# A nanobody against a HesB/YadR/YfhF family protein

A tryptophan marks this site on a HesB/YadR/YfhF family protein from Bacillaceae. It sits on a helix, near acidic side chains and a set of strands that offer backbone hydrogen bonds.

Target: MTIKIDQEAFKWFEREFDTPKPFHIRLYPQYAGFGDKNKGYSLAFSLETPAIAAEQQIIDGITFYVESNDTWFFNETDVEIKYSDTAGEIFTKYNEHH

Starting nanobody: QVKLEESGGGSVQAGGSLRLSCAASGHTYSDYVMGWFRQVPGKEREGVARIRSGSGKTWYADSVRDRFTISQDNAKNTVYLQMNSLKLEDTAIYYCTLRDAFVVTAYGGNYVWGQGTQVTVSS

All structures and binding effects here are model predictions, and experiments might show otherwise. Numbering is sequential along each chain, not by an antibody scheme. Every swap is in the binder, and each round is compared with the working design, the best so far, which changes only when swaps are expressly kept.

## CDR3 and CDR2 along the helix and strands

Problem: In round 1, binder Arg99 in CDR3 packs and forms a salt bridge with target Glu16. What does p.Arg99Met do?

Solution: It is predicted to weaken binding. Methionine only grazes target Glu89, and the pose shifts. The lost charge pair is the likely cause.

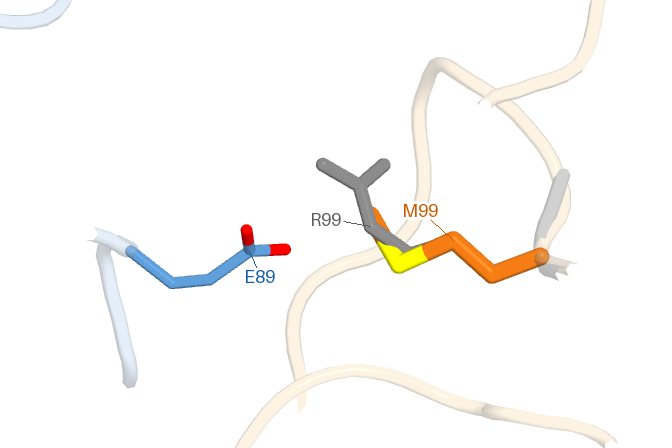
The p.Arg99Met swap near target Glu89, with the old binder laid onto the new pose; close-ups show old side chains gray, new ones orange and target residues blue. The close-ups each come from a single predicted structure, whose polar contacts are dashed; some don't hold up in repeat predictions, and the text doesn't count them.

Problem: Round 2 tries p.Arg52Tyr/p.Val104Leu/p.Thr105Val. Binder Arg52 hydrogen-bonds to the backbone of target Glu16 and Phe17, Val104 packs on target Trp12 and Phe17, and Thr105 bonds to target Gln30. What follows?

Solution: Predicted binding weakens greatly. Tyrosine bonds to target Glu16, leucine packs on target Trp12 and Phe45, and valine on target Ala44. Lost contact with target Phe17 may matter, but no swap is isolated.

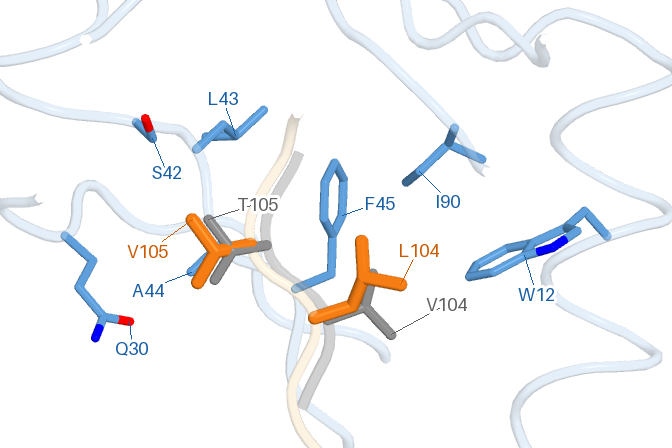
The p.Val104Leu/p.Thr105Val swaps among target Trp12, Gln30, Ala44 and Phe45.

Problem: Round 3 tries p.Phe102Leu/p.Val104Tyr/p.Gly109Leu. Binder Phe102 packs on target Leu47, Val104 on target Trp12 and Phe17, and Gly109 has no steady partner. How does the trio fare?

Solution: It is predicted to strengthen binding and is kept. Binder Tyr104 packs on target Trp12, Glu89 and Ile90, hydrogen-bonding to Glu89 and the Ile90 backbone. Binder Leu102 retains a backbone bond to target Leu47, while Leu109 makes little contact. Tyrosine's ring and hydroxyl plausibly suit this partly polar patch.

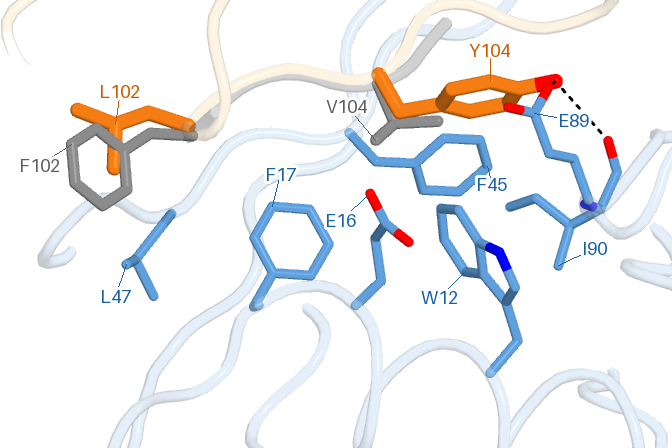
The p.Phe102Leu/p.Val104Tyr swaps among target Trp12, Leu47, Glu89 and Ile90.

Problem: In round 4, binder Arg50 in CDR2 forms a salt bridge with target Glu89 and bonds to the backbone of target Ala87 and Gly88, while binder Trp59 packs on that glycine. What about p.Arg50Ser/p.Trp59Tyr?

Solution: A large loss of binding is predicted. Serine finds no steady partner, and tyrosine packs on target Arg15. Serine probably lacks the reach and charge needed, though both swaps may contribute.

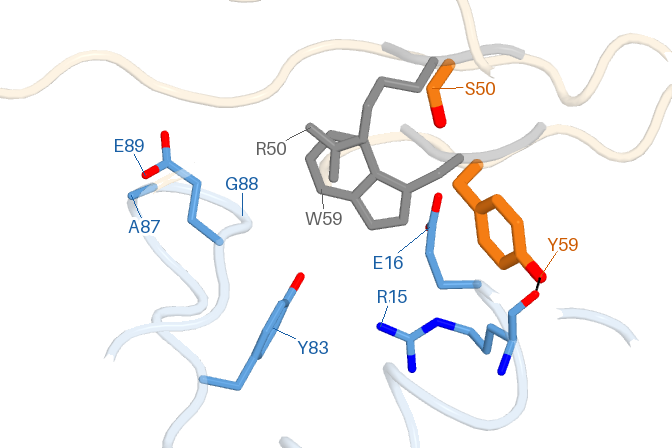
The p.Arg50Ser/p.Trp59Tyr swaps near target Arg15, Ala87, Gly88 and Glu89.

Problem: Round 5 reverts one position, p.Tyr104Val, where the tyrosine touches target Trp12, Glu89 and Ile90. What happens?

Solution: The reversion is predicted to weaken binding. Valine retains target Trp12 and the backbone bond to target Phe45, but no longer reaches the other two residues. This isolates a benefit of tyrosine, probably its span and hydroxyl.

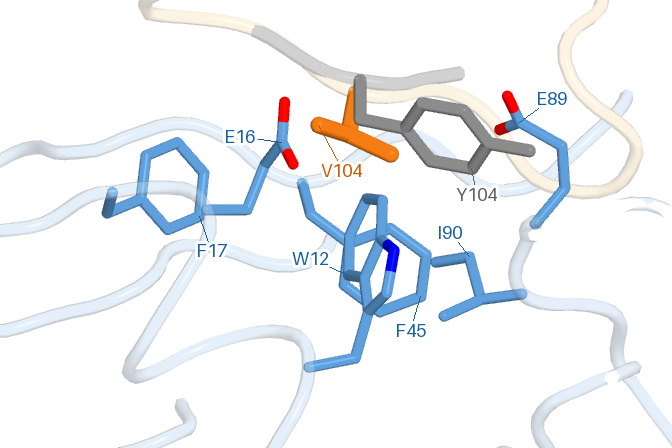
The p.Tyr104Val swap among target Trp12, Phe45, Glu89 and Ile90.

Problem: In round 6, binder Arg52 bonds to the target's Glu16 backbone and packs on its Asp18, while binder Tyr107 bonds to the target's Thr92 backbone. What comes of p.Arg52Leu/p.Tyr107Ile?

Solution: Predicted binding stays about level. Leucine packs on target Glu16 and Asp18, isoleucine brushes target Ala32, and binder Arg50 gains a salt bridge to target Glu16. These contacts may offset the lost bonds.

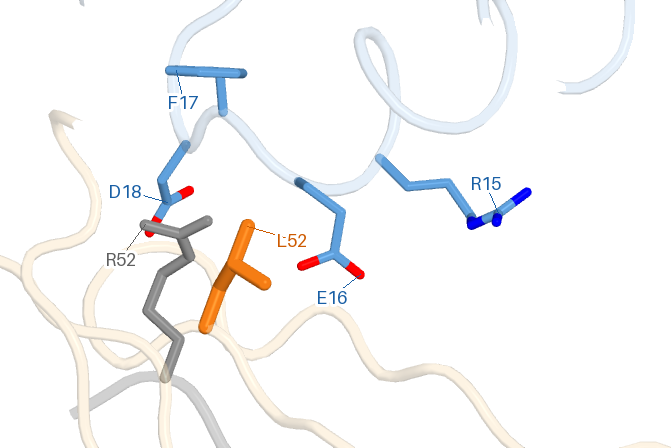
The p.Arg52Leu swap beside target Glu16, Phe17 and Asp18.

Problem: Round 7 tries p.Val103Lys/p.Gly108Leu. Binder Val103 packs on target Ser46, and Gly108 has no steady contact. What do longer side chains do?

Solution: They are predicted to strengthen binding, and both are kept. Lysine adds hydrogen bonds to target Tyr28 and Gln30, and leucine packs on target Glu89, although binder Tyr104 loses its bond to that glutamate. Either added contact could explain the gain.

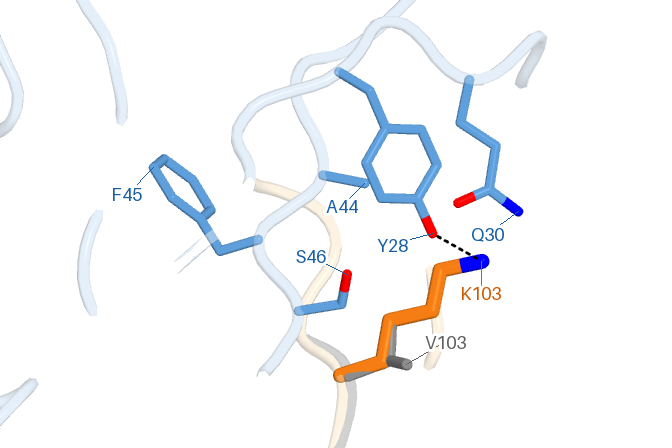
The p.Val103Lys swap beside target Tyr28, Gln30 and Ser46.

Problem: In round 8, binder Ser55 bonds to target Asp18, and Tyr104 packs on target Trp12, Glu89 and Ile90. How does p.Ser55Asn/p.Tyr104Met fare?

Solution: It is predicted to weaken binding sharply. Asparagine only skims target Glu16. Methionine packs on target Phase-neighbouring strand residues Phe45 and Ile90, and its backbone bond moves from target Phe45 to Leu43, suggesting that CDR3 slips along the strand.

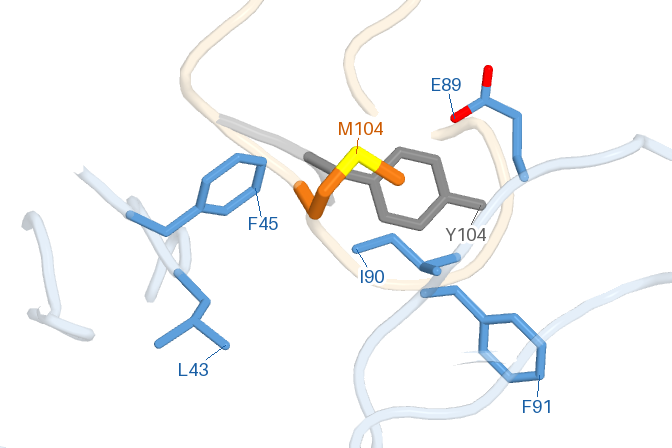
The p.Tyr104Met swap near target Leu43, Phe45 and Ile90, with the old binder laid onto the new pose.

Problem: In round 9, binder Lys103 bonds to target Tyr28 and Gln30, while Leu109 lightly touches target Ala32 and Ser42. What does p.Lys103Thr/p.Leu109Thr do?

Solution: Weaker binding is predicted. Binder Thr103 bonds to target Ser46, and Thr109 packs on target Ala32 and Phe34. Threonine is probably too short to replace lysine's bonds, but the swaps are not separated.

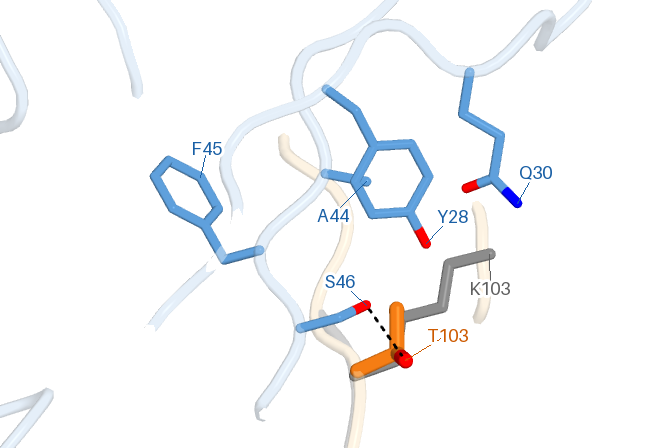
The p.Lys103Thr swap beside target Tyr28, Gln30 and Ser46.

## Around the target's glutamates

Problem: Round 10 returns to binder Arg99 and its salt bridge with target Glu16. What about a polar replacement, p.Arg99Asn?

Solution: It is predicted to weaken binding greatly, and no reliable pose emerges. With methionine also falling short, this position appears to need length and positive charge.

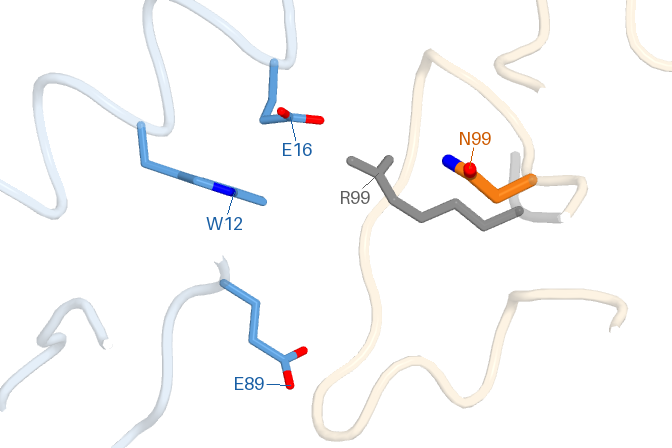
The p.Arg99Asn swap with target Trp12, Glu16 and Glu89.

Problem: Round 11 tries p.Arg50Asn/p.Lys57Glu/p.Trp59Arg. Binder Arg50 pairs with target Glu89, Lys57 bonds to the target's Arg15 backbone, and Trp59 packs on target Arg15 and Gly88. What results?

Solution: Predicted binding falls steeply, with no trustworthy placement. Losing a salt bridge and putting arginine near target Arg15 could both hurt, but blame cannot be assigned.

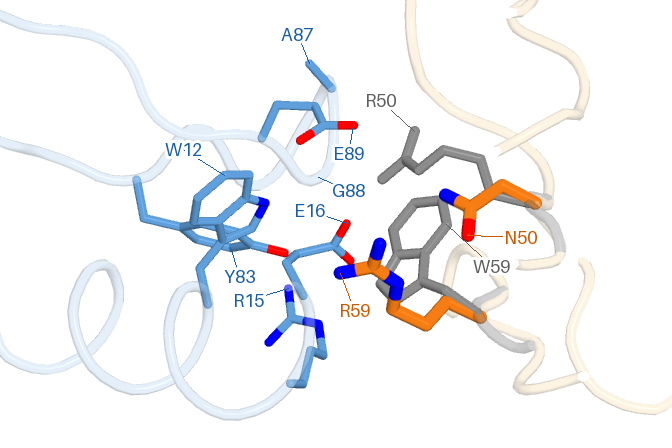
The p.Arg50Asn/p.Trp59Arg swaps near target Arg15, Gly88 and Glu89, with the variant laid onto the earlier pose.

Problem: In round 12, binder Leu108 packs on target Glu89. What does a positive charge, p.Leu108Lys, do here?

Solution: It is predicted to weaken binding substantially. Lysine makes only glancing contact with target Ala87 and Glu89, and binder Arg50 trades its Glu89 salt bridge for one with target Glu16. The added charge may disturb an existing pair without forming its own.

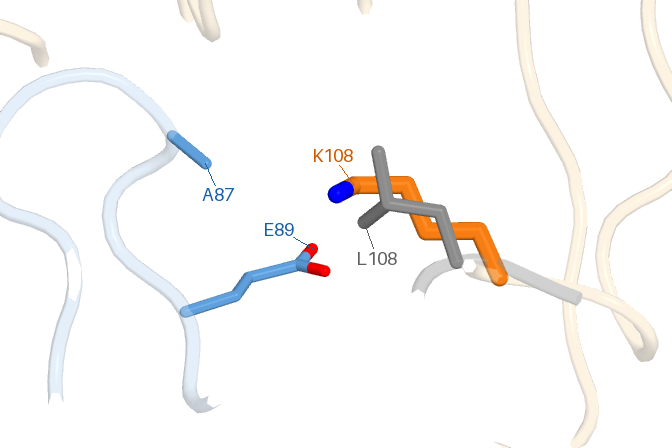
The p.Leu108Lys swap beside target Ala87 and Glu89.

Problem: In round 13, binder Leu109 just brushes target Ala32 and Ser42. How does p.Leu109Phe compare?

Solution: Predicted binding is essentially unchanged. The ring packs on target Gln30, Ala32 and Phe34, so added contact alone does not predict the result.

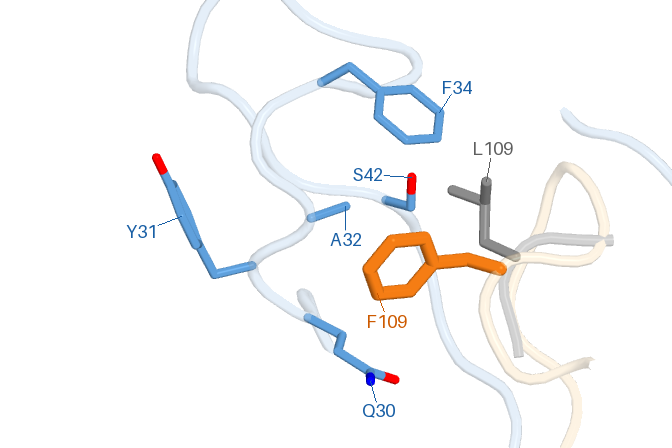
The p.Leu109Phe swap among target Gln30, Ala32 and Phe34.

Problem: Round 14 tries p.Arg50Trp/p.Tyr104Trp. Binder Arg50 pairs with target Glu89, and Tyr104 packs between target Trp12 and Ile90. What do two tryptophans do?

Solution: They are predicted to weaken binding severely, leaving the pose uncertain. Lost charge, excess bulk or both could be responsible.

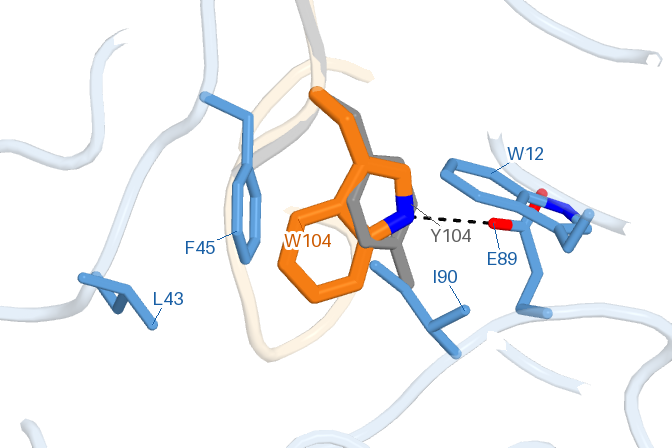
The p.Tyr104Trp swap with target Trp12, Phe45, Glu89 and Ile90.

Problem: In round 15, binder Arg99 pairs with target Glu16, and Tyr104 touches target Trp12, Glu89 and Ile90. What if p.Arg99Leu/p.Tyr104Arg relocates the charge?

Solution: Much weaker binding is predicted. Leucine has no steady partner. The new arginine bridges target Glu16 and Glu89, but binder Lys103 and Thr105 lose their bonds to target Gln30. These salt bridges apparently cannot replace the original arrangement.

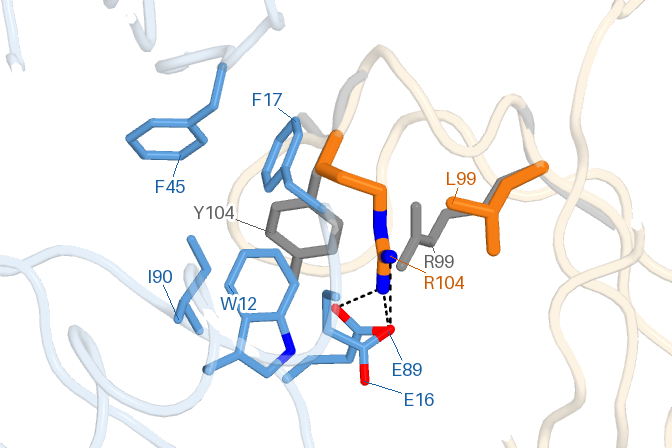
The p.Arg99Leu/p.Tyr104Arg swaps among target Trp12, Glu16 and Glu89.

## The strands and the neighbouring loop

Problem: Round 16 tries p.Tyr104Thr/p.Thr105Glu. Binder Tyr104 packs on target Trp12 and bonds to the target's Phe45 backbone, while Thr105 touches target Gln30 and Ala44. What follows?

Solution: The pair is predicted to weaken binding greatly. The pose shifts: the new threonine makes a backbone bond with target Leu43, the glutamate makes one with target Thr92, and binder Arg99 loses its salt bridge. Altered strand pairing probably contributes.

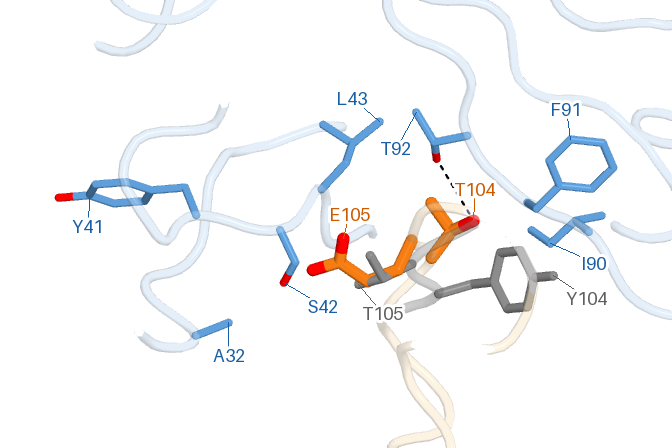
The p.Tyr104Thr/p.Thr105Glu swaps near target Ser42, Leu43 and Thr92, with the old binder laid onto the new pose.

Problem: In round 17, binder Arg50 engages target Ala87, Gly88 and Glu89. What does p.Arg50Gly do alone?

Solution: A large drop in binding is predicted, with no dependable pose. This isolates the arginine and suggests that its loss also hurts in rounds 4, 11 and 14.

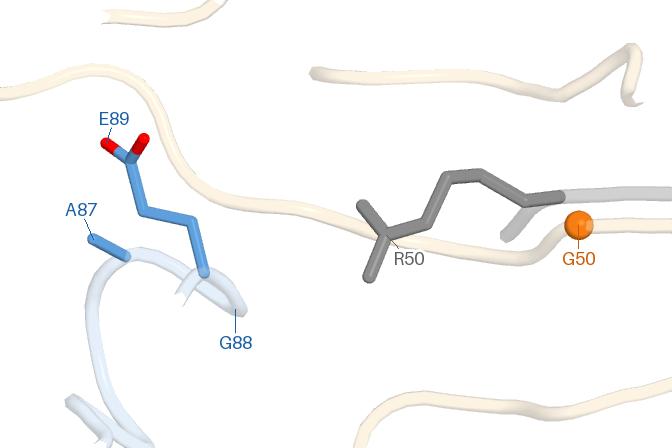
The p.Arg50Gly swap with target Ala87, Gly88 and Glu89.

Problem: In round 18, binder Tyr107 packs on target Ala87 and Phe91. What comes of p.Tyr107Asp?

Solution: Predicted binding hardly moves, although aspartate only grazes target Ser42. Together with the isoleucine in round 6, this suggests that the ring contributes little.

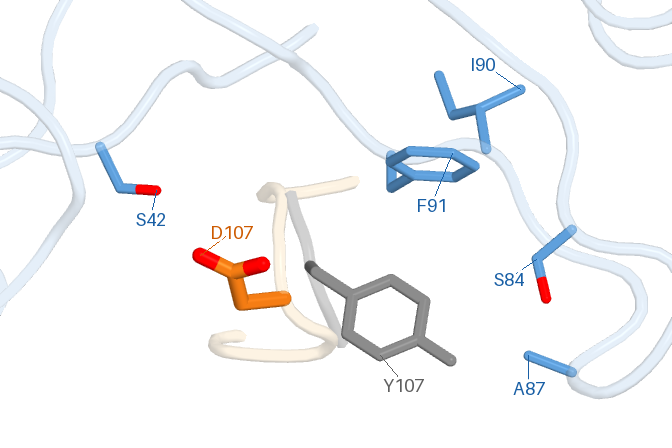
The p.Tyr107Asp swap near target Ser42, Ala87 and Phe91.

Problem: In round 19, binder Thr105 bonds to target Gln30 and packs on target Ala44. What does p.Thr105Val do alone?

Solution: It is predicted to strengthen binding and is kept. Valine gives up the hydrogen bond and retains the packing, so the contacts do not explain the gain. A nonpolar group may suit the alanine better. Round 2's loss may therefore stem from its other swaps or its different background.

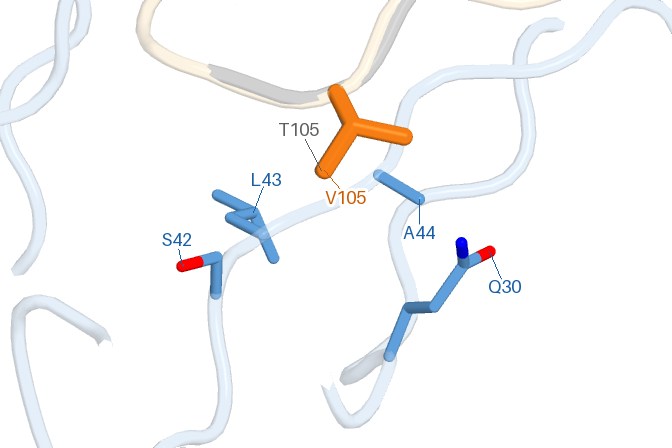
The p.Thr105Val swap beside target Gln30 and Ala44.

## What the target wants

The best design carries p.Phe102Leu/p.Val103Lys/p.Val104Tyr/p.Thr105Val/p.Gly108Leu/p.Gly109Leu, all in CDR3. It is predicted to bind far more strongly than the start, with a confidently modelled interface.

Final nanobody: QVKLEESGGGSVQAGGSLRLSCAASGHTYSDYVMGWFRQVPGKEREGVARIRSGSGKTWYADSVRDRFTISQDNAKNTVYLQMNSLKLEDTAIYYCTLRDALKYVAYLLNYVWGQGTQVTVSS

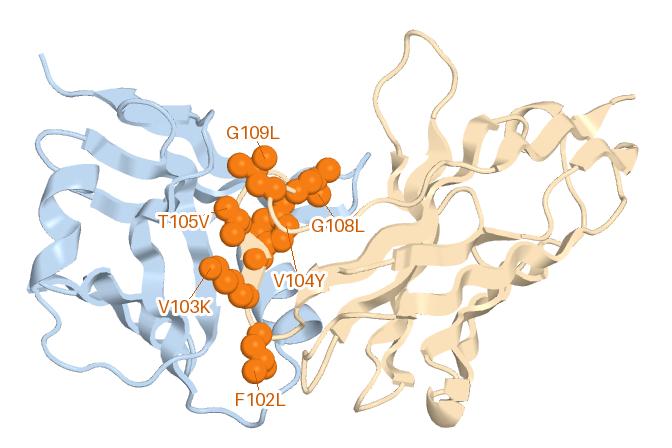
The final complex, target pale blue and binder pale orange, with side chains that differ from the start as orange spheres.

The predictions favor arginines at binder positions 50 and 99, pairing with target Glu89 and Glu16. They favor a CDR3 whose backbone bonds to target Leu43, Phase45 and Leu47, with tyrosine at 104 spanning target Trp12 and Ile90, and valine at 105 against target Ala44. Lysine at 103, reaching target Tyr28 and Gln30, and leucine at 108, against target Glu89, are favored as a pair. Binder positions 107 and 109 appear more tolerant.

The predictions argue against removing either arginine, shrinking the tyrosine at 104, placing lysine at 108, or shifting CDR3 along the target's strand.